The starting design is a nanobody modelled against a DUF3223 domain-containing protein from Pseudomonadota. All structures and binding changes here are computed, not measured.

Target: MAKKPFSLANGRSWSTRQEAIAHFTEMLGRYKVDETVPQGTDHDDLLALLQHYDRDVPQGQETKIGIGVERFAKGQCRGEGFTRPCFFVHRADGSSDDFSFIKAVRS

Starting nanobody: QVQLQESGGGLVQAGGSLRLSCKASGISLSSFLLTWYRQAPGKERELVALIPSEDKTYTVDSVKGRFTISRDNVQNTVYLEMNNLKPEDTAVYYCNALDIEKDVEYWGQGTQVTVSS

Backbone model:
């Protein structure tokens, strides 16, 4: 089997990284742009994903979680020559940033 | 040159069926996460269905039980079988292929589906 399982600290797991990405792709598709992800399973999965992502951020560089997550929301991100929907993290200090669940799962 | 080409759209009466195809050239779809999206005028592009390479499918609630995504790795094609179509299904339908290992994503040009009452 060439594919590796993927799991998160909140106990969520998938048999492959592609299945994990499918999970977050489906999750993103359930929201409208500017909609906040309510507290619950989706929020917990996104938080666990960012905790996973931040473990690989080099020392001295900013993390996606920063000083703490207040909420997640769907927004619009700029790609090369196009705009696509993505998740945003909104932090406890009022700052925000987009993040890629594809990059997070690959990390 | 990689291309995704959607086909099978058209005008259909409510309650009818259509089968969309998305044929790939320049890549083999067997290892890709394949997705159908749709976009109605003035609305954001929205997820319809997806199928990872392991063939576990997901569909959004609004089309669950009516739409089925499938892949044929021999034909290098992803399908969207659409049954019991409703006017609210009217949109341009786009296929998308993602190679997560290379972080490369491809889009088709779209095919129009129009459902009349």
């Amino acid at each position: 089997m060439a594919k590796k399982p993927f799991s998160l600290a909140n106990g969520r797991s998938w048999s492959t990284r592609q299945e994990a990405i499918a999970h977050f792709t489906e999750m993103l598709g359930r929201y409208k742009v500017d909609e906040t992800v309510p507290q619950g399973t989706d929020h917990d999965d996104l938080l666990a994903l960012l905790q996973h992502y931040d473990r690989d951020v080099p020392q001295g560089q900013e993390t996606k979680i920063g000083i703490g997550v207040e909420r997640f929301a769907k927004g619009q991100c700029r790609g090369e020559g196009f705009t696509r929907p993505c998740f945003f993290v909104h932090r406890a200090d009022g700052s925000s940033d987009d993040f890629s669940f594809i990059k997070a799962v690959r990390s | 040159q990689v291309q995704l080409q959607e086909s099978g759209g058209g005008l259909v009466q409510a309650g009818g069926s259509l089968r969309l195809s998305c044929k790939a050239s320049g890549i083999s779809l067997s290892s890709f996460l394949l997705t159908w999206y749709r976009q109605a005028p003035g609305k954001e592009r929205e997820l319809v269905a997806l199928i990872p390479s392991e063939d576990k499918t997901y569909t959004v609630d609004s089309v669950k039980g009516r739409f089925t995504i499938s892949r044929d790795n021999v034909q290098n094609t992803v399908y969207l079988e659409m049954n019991n179509l409703k006017p609210e299904d009217t949109a341009v339908y786009y296929c998308n292929a993602l190679d997560i290992e290379k972080d490369v994503e491809y889009w088709g040009q779209g095919t129009q589906v129009t459902v009349s009452s």

Numbering runs sequentially along each chain. The binder's CDR1 and CDR2 lie along the target's helical surface around Gln18, Glu19, Ala22, Thr25 and Glu26. CDR3 reaches target Arg17, Ile21, Arg84, Ile102 and Arg106, while the framework touches target Gly29 and Val33. All mutations are in the binder, each variant built on and compared with the best design so far.

## Leu50Thr

Q: Leu50 in CDR2 rests on target Ala22, Thr25 and Glu26. How does Leu50Thr affect the bound state?

A: It is predicted to be greatly destabilised, so Leu50 stays. Threonine reaches only target Thr25, and is probably too small and polar to cover this patch.

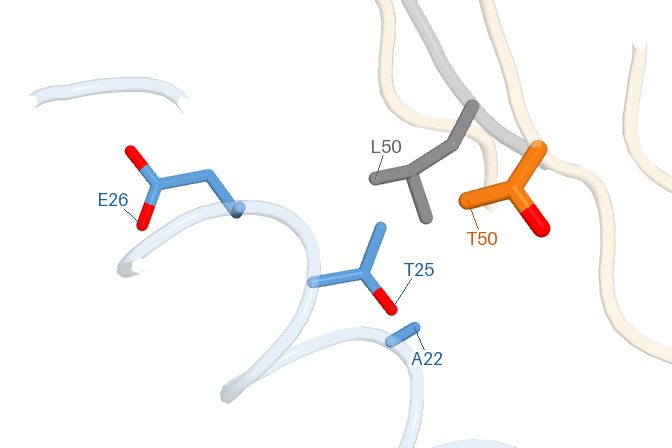
Leu50Thr beside target Ala22, Thr25 and Glu26, with the old side chain gray, the new one orange and target residues blue. The close-ups each come from a single predicted structure, whose polar contacts are dashed; the text goes by what most predictions agree on, which may be fewer bonds.

## Leu33Met and Leu98Phe

Q: Leu33 in CDR1 touches target Ala22, and Leu98 in CDR3 touches target Ile102. Is binding gained or reduced with Leu33Met plus Leu98Phe?

A: Neither, by prediction, and both leucines stay. The pose shifts and both new residues reach target Gln18 and Ile21, but binder Ser53 loses its hydrogen bonds to Gln18. Gains and losses may cancel.

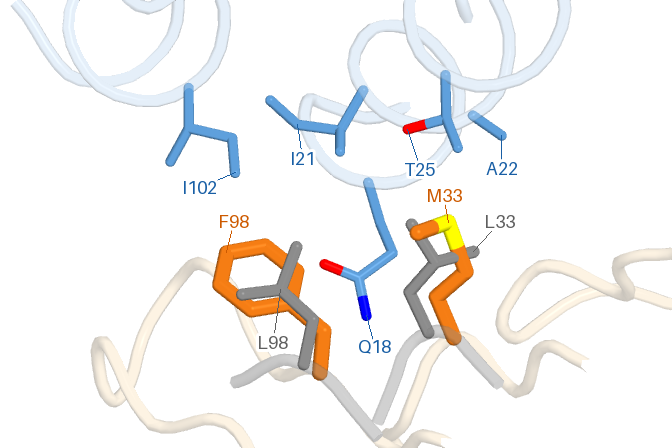
Leu33Met and Leu98Phe with target Gln18, Ile21, Ala22, Thr25 and Ile102.

## Ser31Asp

Q: Ser31 in CDR1 makes a backbone hydrogen bond to target Gln18. Does Ser31Asp improve binding?

A: No, predicted binding stays about the same, and serine remains. Aspartate touches target Met1 and keeps the backbone bond, which needs no particular side chain.

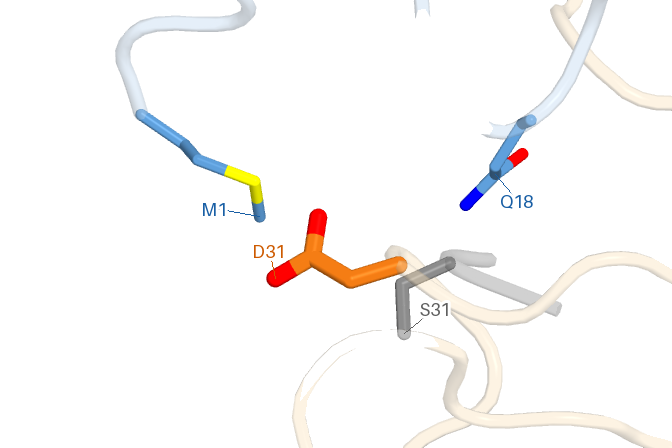
Ser31Asp with target Met1 and Gln18.

## Ser31Thr

Q: With Ser31 still bonded to target Gln18, what does Ser31Thr do to the bound state?

A: The modelled bound state is essentially unaltered, so Ser31 stays. The backbone bond survives, and the extra methyl group finds no partner.

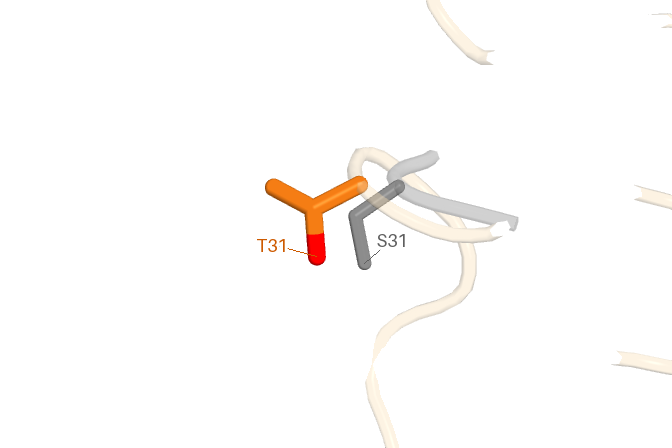
Ser31Thr, with no target residue close enough to draw.

## Phe32Leu

Q: Phe32 in CDR1 only grazes target Gln18. Is binding gained or reduced with Phe32Leu?

A: Gained, in the prediction, and Leu32 is carried forward. Leucine also makes little contact, but binder Leu33 now reaches target Ile21 and binder Ser53 hydrogen-bonds to target Glu19, while two backbone bonds to Gln18 disappear. The benefit may be indirect, through how the loops settle.

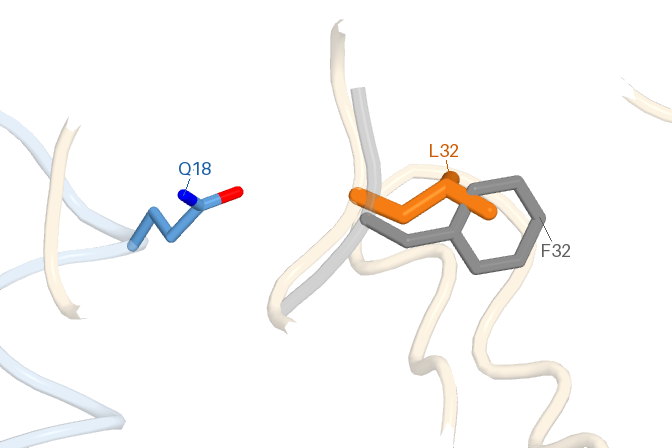
Phe32Leu near target Gln18.

## Leu32Ile

Q: Leu32 just brushes target Gln18. Does Leu32Ile make the nanobody bind better?

A: No, it is predicted to bind worse, so Leu32 stays. Isoleucine adds a backbone hydrogen bond to target Gln18, and the contacts do not readily explain the decline. Branching next to the backbone may suit this loop poorly.

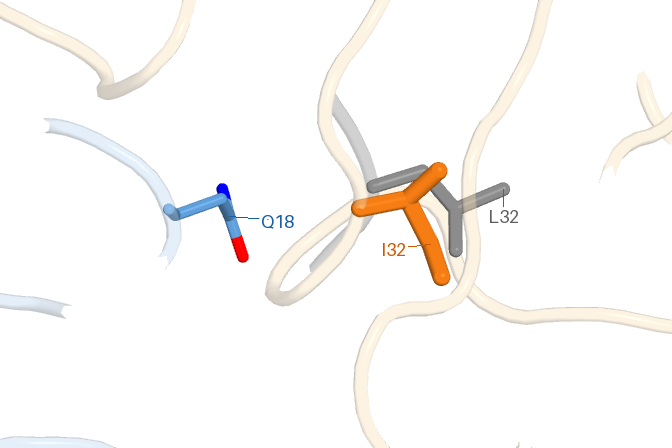
Leu32Ile near target Gln18.

## Ser31Lys and Ser53Thr

Q: Ser31 now scarcely meets target Gln18, while Ser53 in CDR2 hydrogen-bonds to target Glu19. How does Ser31Lys with Ser53Thr affect the bound state?

A: It is predicted to be destabilised, and both serines remain. Both new residues bond to target Gln18, with Thr53 giving up Glu19. That exchange may be costly, but neither mutation is tested alone.

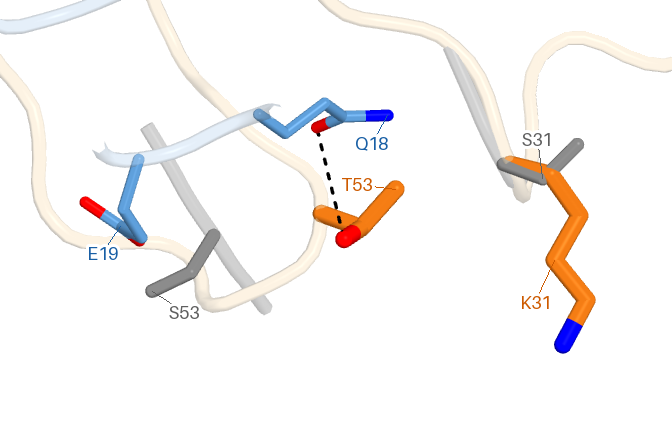
Ser31Lys and Ser53Thr with target Gln18 and Glu19.

## Leu50Phe

Q: Leu50 now lies against target Ala22 and Thr25. Is binding gained or reduced with Leu50Phe?

A: Neither; computed binding is about level, so leucine stays. The pose shifts, placing the ring against target Ile21, Thr25 and Ile102. Given threonine's result, hydrophobic bulk seems to matter here more than exact shape.

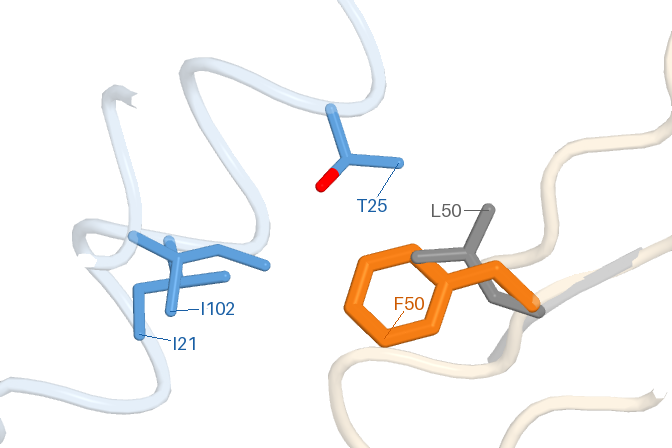
Leu50Phe with target Ile21, Thr25 and Ile102, the old binder laid onto the new pose.

## Ile100Thr

Q: Ile100 in CDR3 touches target Arg17, Gln18, Ile21 and Arg106, bonding to the last through the backbone. Does Ile100Thr improve binding?

A: No, predicted binding hardly moves, and Ile100 is kept. Threonine retains the backbone bond and the packing against target Gln18 and Ile21, which may be enough.

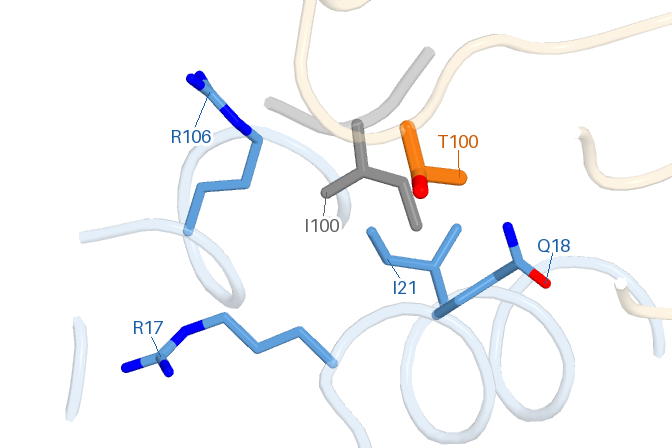
Ile100Thr with target Arg17, Gln18, Ile21 and Arg106.

## Pro52Ser

Q: Pro52 in CDR2 sits against target Ala22 and has a backbone hydrogen bond to target Gln18. What does Pro52Ser do to the bound state?

A: It is predicted to be stabilised, and Ser52 joins the design. Serine hydrogen-bonds to target Glu19, and binder Ser53 gains a backbone bond there too. A small hydrogen-bond donor probably suits this carboxylate better than proline's ring.

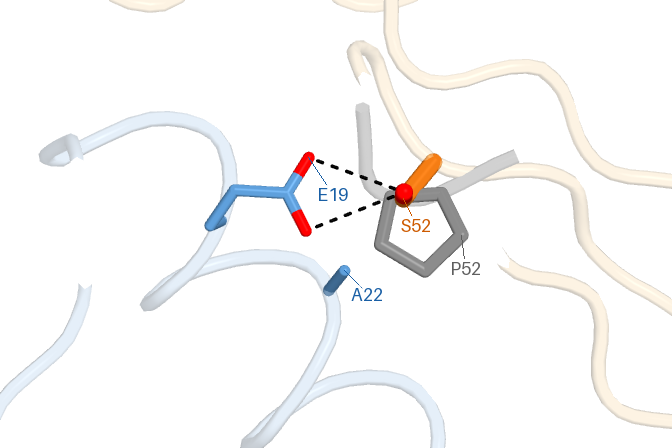
Pro52Ser with target Glu19 and Ala22.

## Asp103Met

Q: Asp103 in CDR3 forms a salt bridge with target Arg106. Is binding gained or reduced with Asp103Met?

A: Neither, in the model, so aspartate stays. Methionine lies against target Ile102, Lys103 and Arg106, and this packing may offset the lost charge pair.

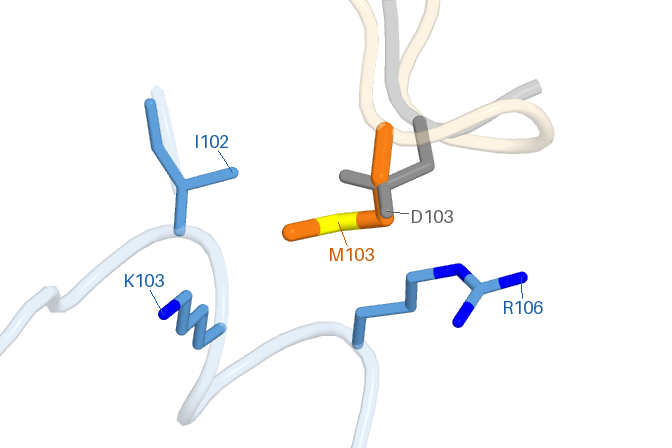
Asp103Met with target Ile102, Lys103 and Arg106.

## Lys56Arg and Asp103Trp

Q: Lys56 in CDR2 hardly reaches target Glu19, and Asp103 pairs with target Arg106. Does Lys56Arg with Asp103Trp improve binding?

A: Yes, predicted binding goes up, and both are carried forward. Arg56 forms salt bridges with target Glu19 and Glu26, while Trp103 spreads over target Arg17, Ile21, Ile102 and Arg106. Charge pairing and broad ring packing could each help, but their shares cannot be separated.

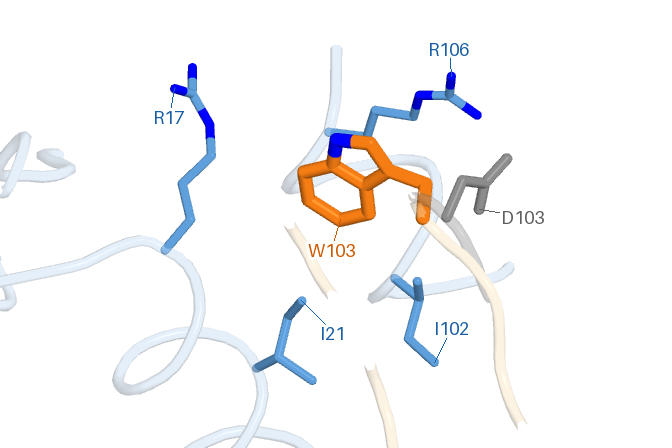
Asp103Trp with target Arg17, Ile21, Ile102 and Arg106.

## Leu32Ile and Arg56Val

Q: Leu32 skims target Gln18, and Arg56 bridges target Glu19 and Glu26. How does Leu32Ile with Arg56Val affect the bound state?

A: The modelled complex is destabilised, so neither is kept. Ile32 makes little contact, and the short, neutral valine loses both salt bridges. That loss may hurt, but Leu32Ile was unfavorable alone and could account for the decline.

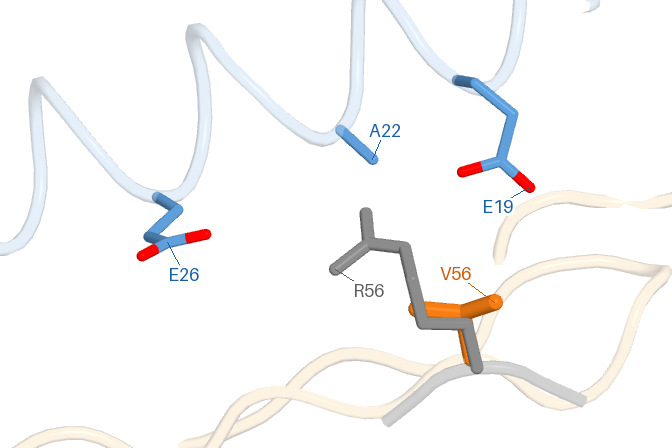
Arg56Val with target Glu19, Ala22 and Glu26.

## Leu33Arg

Q: Leu33 nestles against target Gln18 and Ala22. Is binding gained or reduced with Leu33Arg?

A: Predicted binding is sharply reduced, and Leu33 stays. The variant cannot be placed reliably, so its contacts are unknown. A long, charged side chain probably fits badly on the nonpolar patch around target Ile21 and Ala22.

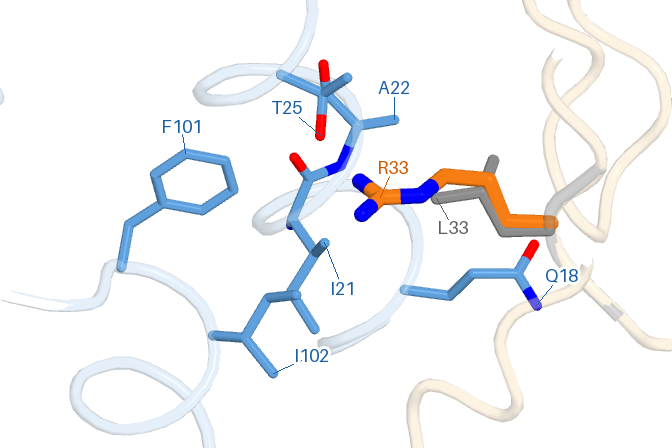
Leu33Arg laid onto the earlier design's pose, with target Gln18, Ile21, Ala22, Thr25, Phe101 and Ile102.

## Ser31Arg

Q: Ser31 again has its backbone bond to target Gln18. Does Ser31Arg make binding stronger?

A: No, it is expected to stay about the same, and serine remains. The bond persists, as with aspartate and threonine, suggesting that the side chain matters little.

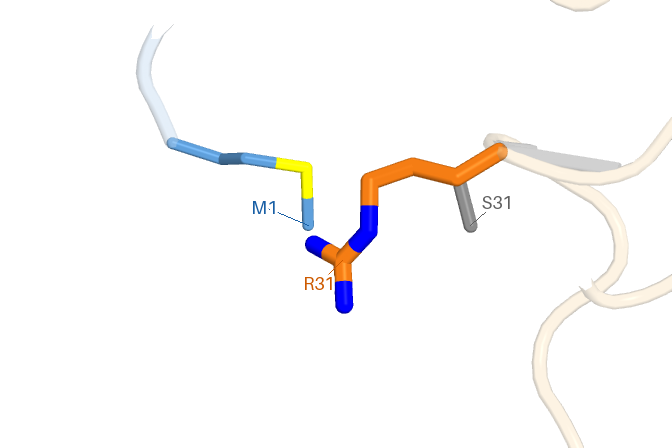
Ser31Arg near target Met1.

## Tyr58Arg

Q: Tyr58 at the end of CDR2 leans on target Glu26. What does Tyr58Arg do to the bound state?

A: It is predicted to be destabilised, so Tyr58 stays. Arginine touches target Ala22 and Glu26 without forming a salt bridge, and binder Arg56 loses its bridge to Glu26. A positive charge near binder Arg56 and target Arg30 may be unwelcome.

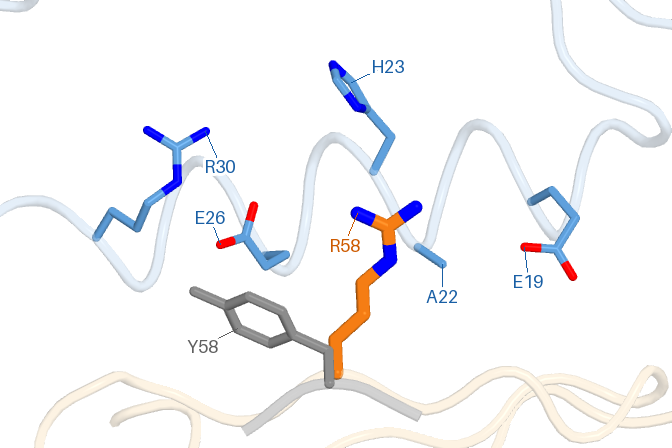
Tyr58Arg with target Glu19, Ala22, His23, Glu26 and Arg30.

## Tyr58Val

Q: Starting again from Tyr58 against target Glu26, is binding gained or reduced with Tyr58Val?

A: Neither, by prediction, and tyrosine is kept. Valine still touches target Glu26. Binder Arg56 loses the same bridge here, so that loss alone cannot explain Tyr58Arg; added charge or length is the likelier cause.

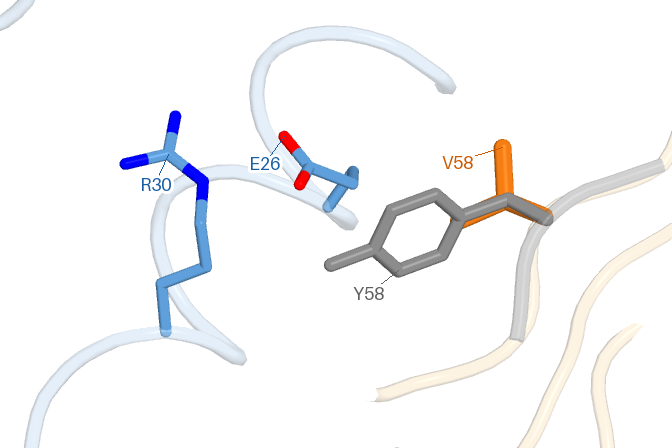
Tyr58Val with target Glu26 and Arg30.

## What the target wants

The best design overall carries Phe32Leu, Pro52Ser, Lys56Arg and Asp103Trp. It is predicted to bind far better than the start, with a confidently modelled interface.

Final nanobody: QVQLQESGGGLVQAGGSLRLSCKASGISLSSLLLTWYRQAPGKERELVALISSEDRTYTVDSVKGRFTISRDNVQNTVYLEMNNLKPEDTAVYYCNALDIEKWVEYWGQGTQVTVSS

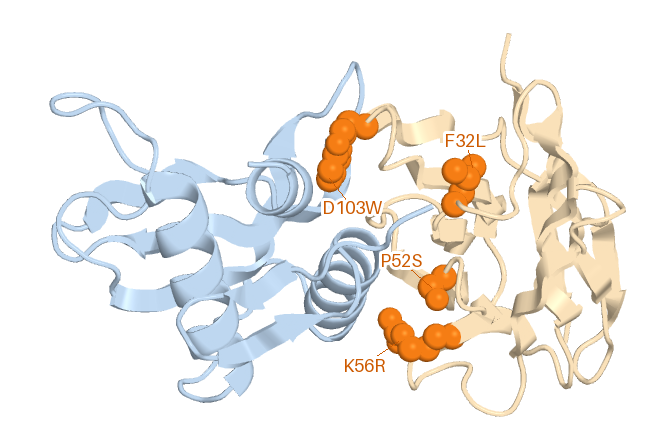
The final complex, target pale blue and binder pale orange, with side chains that differ from the start as orange spheres.

The predictions favor sizeable hydrophobic residues at binder positions 33 and 50, over the helix around target Ala22 and Thr25. They favor serines at 52 and 53 for hydrogen bonds to target Glu19 and Gln18, and leucine at 32, probably for an indirect effect. Arg56 between the target's glutamates and Trp103 over its Ile21, Ile102 and neighbouring arginines are favored as a pair. Binder Glu105 keeps a salt bridge to target Arg84, though its value is untested.

Binder position 31 appears tolerant, 100 accepts threonine and 58 accepts valine. The predictions argue most strongly against arginine at 33 and threonine at 50, and also against isoleucine at 32 and arginine at 58.